The target is a DUF433 domain-containing protein from Alphaproteobacteria, possibly just one domain of it.

Target sequence: MRETATQLRLDELVTSDPAVMGGRRVFRGTRVPVEVLFENLADGLSLDEILDEYESLDRGDVVAVLELTARSLAAPRAA

Starting nanobody, numbered sequentially along the chain: EVQLVESGGGLVQAGGSLRLSCVASGITVSDAILAWYRQPPGNERDWVATIVLELEIYADSVKGRFTVSRDNAKNTLYLQMNSLEPEDTATYYCWDRKHKIWGQGTLVTVSS

Predicted complex (target, then binder):
Amino acid sequence: MRETATQLRLDELVTSDPAVMGGRRVFRGTRVPVEVLFENLADGLSLDEILDEYESLDRGDVVAVLELTARSLAAPRAA
Amino acid sequence: EVQLVESGGGLVQAGGSLRLSCVASGITVSDAILAWYRQPPGNERDWVATIVLELEIYADSVKGRFTVSRDNAKNTLYLQMNSLEPEDTATYYCWDRKHKIWGQGTLVTVSS
């Protein structure tokens, strides 16, 4: 499995550390699992509401994760 | 070590333009997640824009007026600020996400 430039940048924003949340992927510098962002969005919370509830999250980091994930999902599959 | 040095701040009239520069050393700007933040007088630091890969991502308050870019040959990050408003008055910082390094900041004052 090959890493893409997009995945390398995502790894700089979202990390795994065995000492943090049992190795779950969290927003770097926080204890917030990455899936919490998506679960709250799916539950109908706005980004403003999520950032108010999870004060350790940085808006810039969250928006970058959203944009990079969208780019990764939208990319044409390689042959 | 990683260092970031901002420049280009100054006094400008509302409606005017400025371009800020952030010269990097110890990193390659084309490979980095770099951002501009600003700290208005007496307030907390606010996110302005991020550049990662070919993506330029902006806070709603600056979208359409500010443009973030890179010059890989000069290893420099830019923030082009157009249609400046008094509310844009702040010290502007560039930020390297991976190393958690701030520059010293450059002051922008927008007069009405």

Every structure and every effect on binding described here is a computer prediction, not a measurement.

We begin with two substitutions in the nanobody, glutamine in place of Glu54 and arginine in place of Lys100, and the pair ranks far lower than the starting design. Glu54, in CDR2, forms a salt bridge with the target's Arg71, while Lys100, in CDR3, has no consistent partner. After the change, the model cannot place the nanobody with confidence. Glutamine has roughly the shape of glutamate but no charge, so the lost salt bridge is our first suspect, though this round cannot separate the two changes.

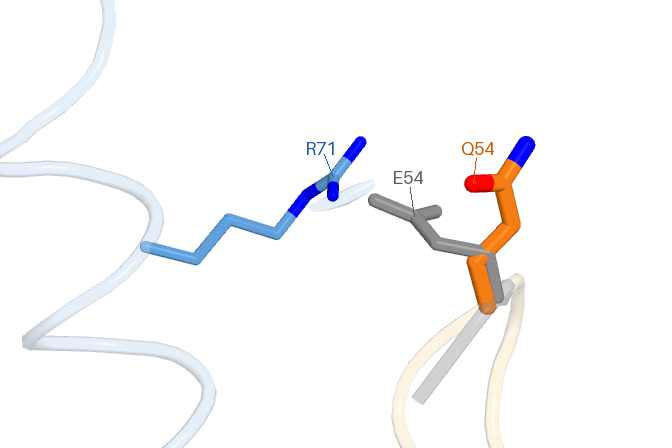
Glutamine in place of Glu54, laid onto the earlier pose near the target's Arg71, with the old side chain in gray, the new one in orange and the target in blue. These views use one predicted model apiece and draw its polar contacts as dashes; only those that persist from model to model count as bonds in the text.

Now take arginine in place of Lys100 by itself. It is predicted to be helpful, and this design becomes the running best. Neither side chain holds a steady contact with the target, so the contacts do not explain the gain. The result does strengthen the case that the first round suffered from losing Glu54.

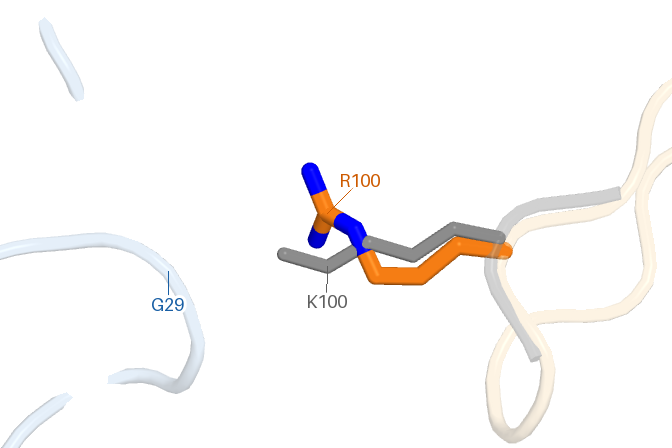
Arginine in place of Lys100, shown with the target's Gly29.

With Arg100 carried forward, we turn to CDR1 and put valine in place of Ile33. By the model, this variant is much less likely to bind. Ile33 rests against the target's Arg9 and Leu13, both in a helix, and with valine no reliable complex emerges. Valine is only one carbon smaller, but that carbon may be what lets the side chain reach this surface.

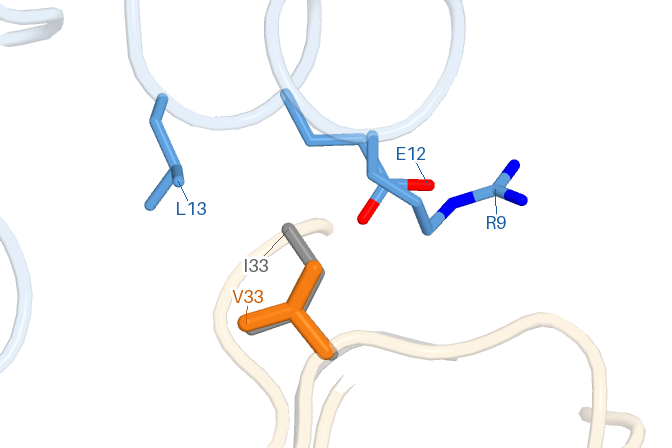
Valine in place of Ile33, with the target's Arg9, Glu12 and Leu13.

Glycine in place of Leu53, in CDR2, ranks far below the running best. The leucine nestles among the target's Ala5, Thr6, Arg9 and Arg71, touching helical residues from both ends of that chain. Glycine has no side chain to offer them and also makes a loop more flexible. Either effect could explain why the binding position becomes uncertain.

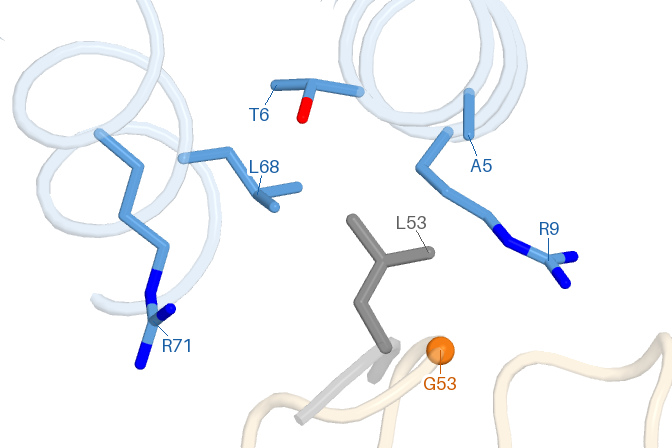
Glycine in place of Leu53, with the target's Ala5, Thr6, Arg9, Leu68 and Arg71.

What about tyrosine in place of Leu53? This is predicted to be very harmful. The leucine's snug fit beside the target's Ala5, Thr6 and the two arginines gives way to a complex the model cannot settle on. A rigid ring tipped with a hydroxyl may be too long for this space. So both removing the side chain and enlarging it are costly.

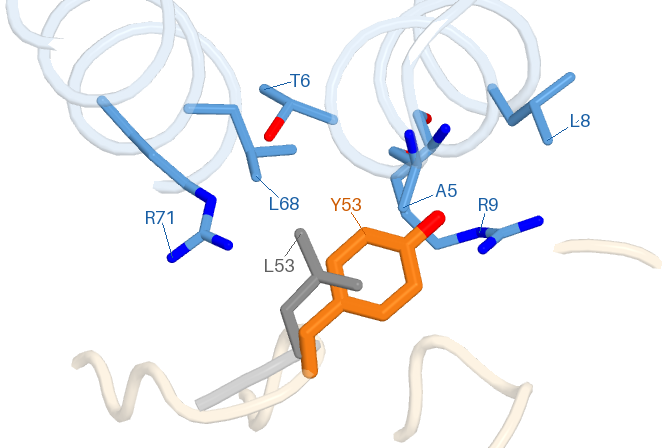
Tyrosine in place of Leu53, laid onto the earlier pose among target residues including Ala5, Thr6, Arg9 and Arg71.

Back in CDR1, serine in place of Asp31 ranks much lower. In the starting design, Asp31 makes a backbone hydrogen bond to the target's Arg9, but in the running best it only grazes that residue. With serine, there is no dependable docking at all. So light a contact does not account for so large a loss, and the aspartate may matter for some less direct reason.

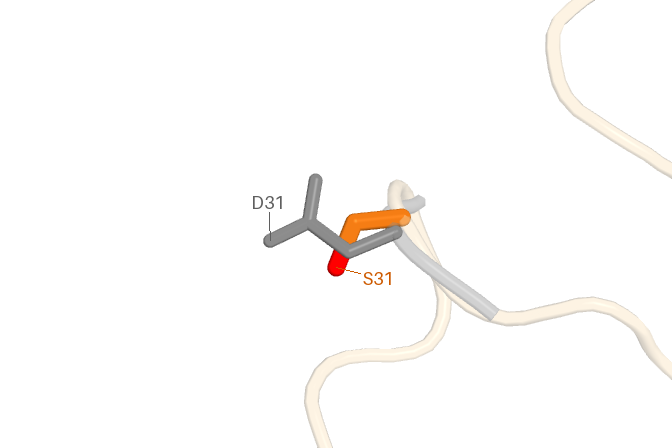
Serine in place of Asp31, laid onto the earlier pose, with no target residue near enough to draw.

The next round combines tyrosine in place of Leu53 with asparagine in place of Arg100. The model finds this design far less likely to bind. It gives up the leucine that sits against the target's Ala5, Thr6, Arg9 and Arg71, along with an arginine that has no stable partner, and its placement is again unresolved. Tyrosine did comparable damage alone, so we learn little about asparagine beyond its failure to rescue the design.

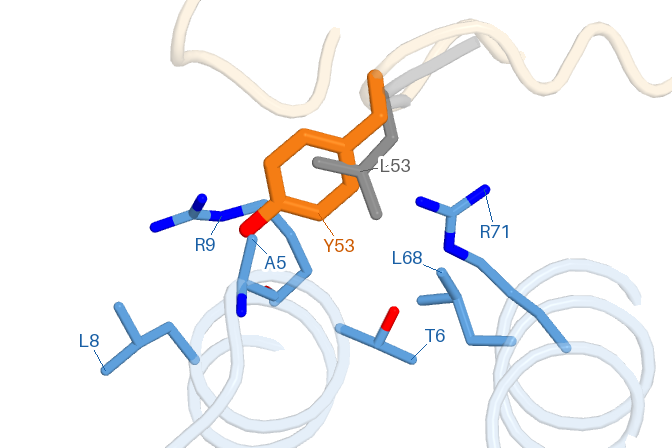
Tyrosine in place of Leu53, from the double substitution, laid onto the earlier pose near the target's Ala5, Thr6, Arg9 and Arg71.

Isoleucine in place of Leu53 comes next, and the prediction is that it does great harm. The two residues have the same atoms and similar hydrophobicity, yet the model no longer finds a convincing fit against the target's Ala5, Thr6, Arg9 and Arg71. Isoleucine branches right beside the backbone, whereas leucine branches one carbon farther out. Together with glycine and tyrosine, this suggests that the position depends on leucine's particular shape.

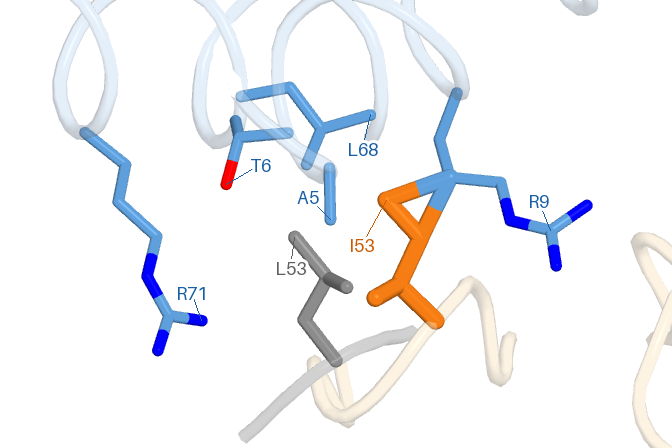
Isoleucine in place of Leu53, with the target's Ala5, Thr6, Arg9, Leu68 and Arg71.

Pair isoleucine in place of Leu53 with lysine in place of Arg97, and the design ranks far lower than the running best. Arg97, in CDR3, leans on the target's Leu13 and Asp61, forms a salt bridge with that aspartate, and hydrogen bonds to the backbone of the target's Arg28. Lysine keeps the charge but lacks the broad guanidinium group that can serve several partners at once. The variant has no trustworthy bound structure, but neither did isoleucine alone, so we cannot assign blame to lysine.

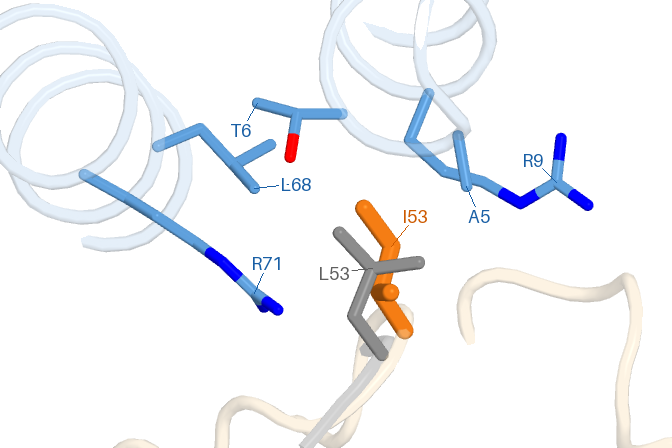
Isoleucine in place of Leu53, from the double substitution, with the target's Ala5, Thr6, Arg9, Leu68 and Arg71.

With asparagine in place of Asp31, binding is much less likely, by the model. Asparagine is close to aspartate in size and shape, and the only contact at stake is a glancing one with the target's Arg9, yet the complex becomes uncertain. Both asparagine and serine remove a negative charge. Perhaps that charge attracts Arg9 from a distance or helps hold CDR1 in shape, but the contacts cannot tell us.

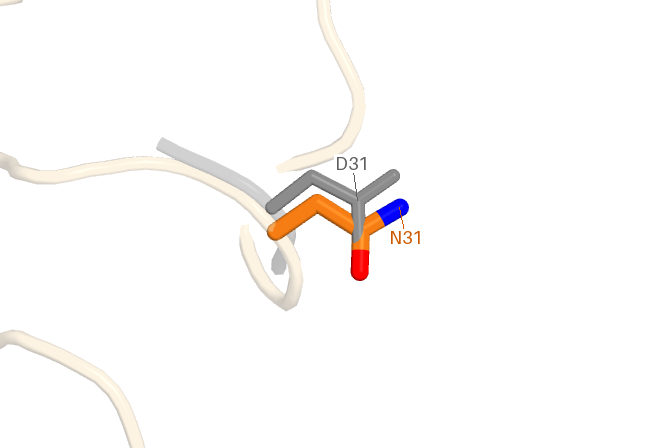
Asparagine in place of Asp31, with no target residue close enough to appear.

Now we make two changes in CDR2, alanine in place of Glu54 and glutamate in place of Ile57. Together they are predicted to be strongly harmful, and the model loses track of where the nanobody sits. Alanine cannot keep the salt bridge to the target's Arg71. Ile57 lies along a target helix at Val63, Ala64 and Glu67, so a glutamate there would bring charge to a nonpolar patch, next to another acid. Either change could be responsible.

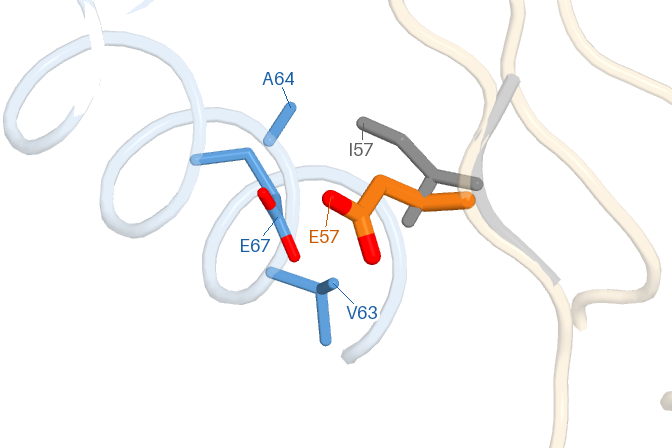
Glutamate in place of Ile57, laid onto the earlier pose beside the target's Val63, Ala64 and Glu67.

Alanine in place of Arg97 falls far down the ranking. A methyl group cannot supply the salt bridge to the target's Asp61 or reach toward its Leu13 and Arg28 as arginine does, and no credible docking remains. Because this substitution comes alone, we have good reason to infer that Arg97 is an anchor of the interface.

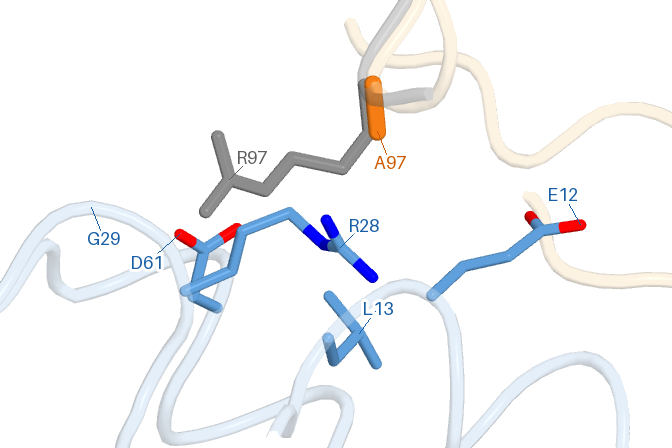
Alanine in place of Arg97, laid onto the earlier pose near target residues including Leu13, Arg28 and Asp61.

Next come leucine in place of Ile57, in CDR2, and threonine in place of Lys98, in CDR3. This design ranks far higher and becomes the running best, so both substitutions join Arg100. Leu57 covers the same target residues as isoleucine did, Val63, Ala64 and Glu67, perhaps with a better fit. Lys98 simply lay against the target's Glu12, whereas Thr98 keeps that contact and adds a hydrogen bond. A short hydroxyl side chain may meet this acid more precisely than a long, flexible lysine. Elsewhere, the nanobody's Leu53 loses touch with the target's Arg71. The new hydrogen bond is a tempting explanation for the gain, but neither substitution is tested alone.

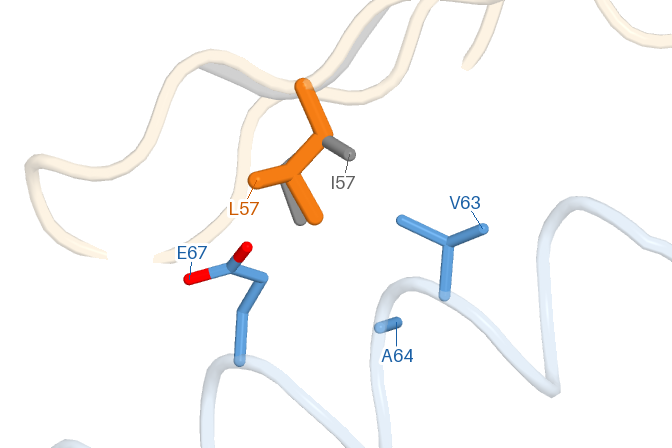
Leucine in place of Ile57, with the target's Val63, Ala64 and Glu67.

On this new running best, serine in place of Asp31 together with proline in place of Arg100 is predicted to do severe harm. Asp31 still only brushes the target's Arg9, while Arg100 now lies against the target's Arg28, despite their shared positive charge. Proline would remove that repulsion, but it would also constrain the CDR3 backbone. The model offers no firm placement for the variant. Since serine was already damaging in the previous running best, proline's own effect stays unknown.

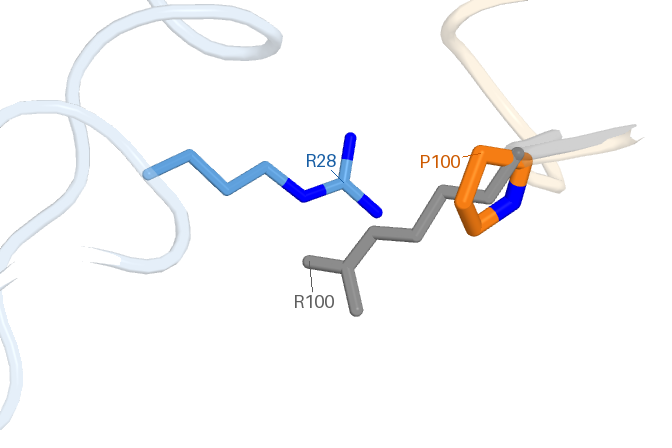
Proline in place of Arg100, laid onto the earlier pose beside the target's Arg28.

Phenylalanine in place of Leu53, with tyrosine in place of Arg100, makes the nanobody far less likely to bind, by the model. Leu53 is now seated on the target's Ala5, Thr6 and Arg9, and Arg100 touches its Arg28. Tyrosine could in principle stack against that arginine, but the structure is too uncertain to show any such contact. The loss fits the earlier trouble with a ring at position 53, although either change may contribute.

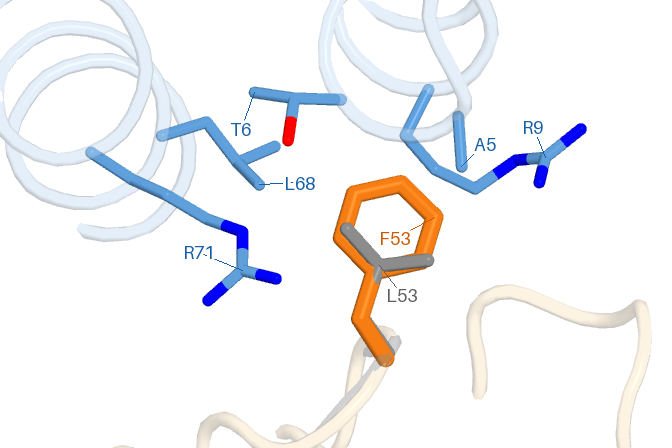
Phenylalanine in place of Leu53, laid onto the earlier pose with the target's Ala5, Thr6, Arg9, Leu68 and Arg71.

Moving one residue along CDR2, phenylalanine in place of Val52 ranks well below the running best, a large drop. The valine tucks against the target's Arg9 and Leu68, and with phenylalanine the model cannot dock the nanobody reliably. Both side chains are hydrophobic, so size is the likely problem: there may be no room for a ring between these helical residues.

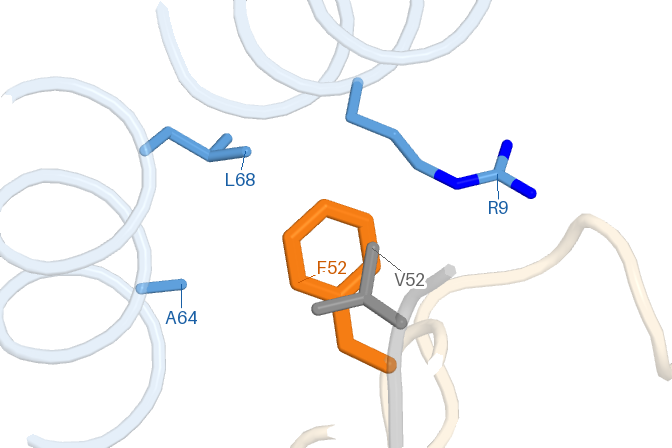
Phenylalanine in place of Val52, with the target's Arg9, Ala64 and Leu68.

Isoleucine in place of Leu55, combined with lysine in place of Arg97, is predicted to be highly harmful. Leu55, in CDR2, rests on the target's Glu67 and Leu68. Arg97 keeps its salt bridge to the target's Asp61 and its hydrogen bond to the backbone of Arg28, and in this running best it also presses against that like-charged residue. Both substitutions look conservative, yet the binding position dissolves into uncertainty. Altered branching or the missing guanidinium could be the cause, and we cannot say which.

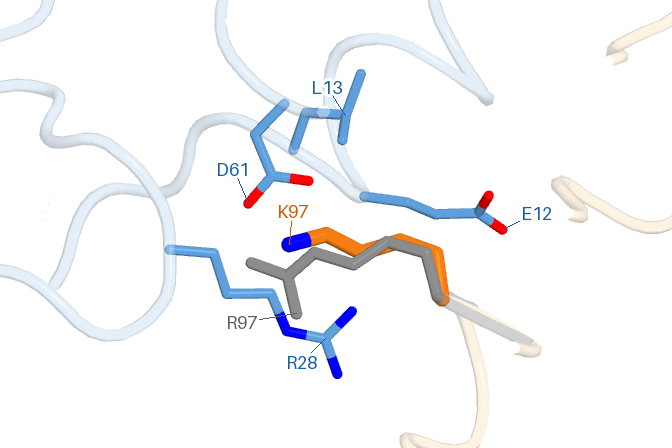
Lysine in place of Arg97, laid onto the earlier pose with the target's Glu12, Leu13, Arg28 and Asp61.

The best design overall, then, carries leucine in place of Ile57, threonine in place of Lys98 and arginine in place of Lys100. It ranks far higher than the starting nanobody, and its predicted interface is moderately confident.

Its sequence is: EVQLVESGGGLVQAGGSLRLSCVASGITVSDAILAWYRQPPGNERDWVATIVLELELYADSVKGRFTVSRDNAKNTLYLQMNSLEPEDTATYYCWDRTHRIWGQGTLVTVSS

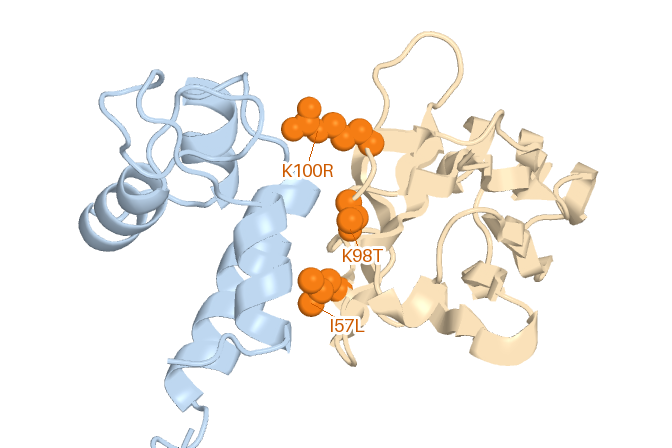
The final complex, with the target in pale blue, the nanobody in pale orange and the side chains that differ from the start as orange spheres.

So what does this target want from a binder? The predictions favor aliphatic side chains closely matched to its helices. That means the nanobody's Ile33 against the target's Arg9 and Leu13, Val52 against Arg9 and Leu68, and Leu53 against Ala5, Thr6 and Arg9. Leu55 and Leu57 extend this surface over the target's Val63, Ala64, Glu67 and Leu68, though neither position is tested alone. From the framework, Trp47 covers the target's Arg59, Gly60 and Val63, and Tyr37 hydrogen bonds to its Asp58, but neither is varied.

Around that surface, the predictions favor well-placed polar partners: an acid at nanobody position 54 for the target's Arg71, and arginine at 97 for its Asp61 and the backbone of Arg28. Threonine at 98, hydrogen bonded to the target's Glu12, is favored in company with Leu57. The model also prefers aspartate at 31, and arginine over lysine at 100, for reasons the contacts leave open.

The predictions argue against shrinking Ile33, putting rings at 52 or 53, and removing the charge at 31, 54 or 97. They also warn against assuming that a similar residue will do, since at position 53 even isoleucine is predicted to be a poor stand-in for leucine.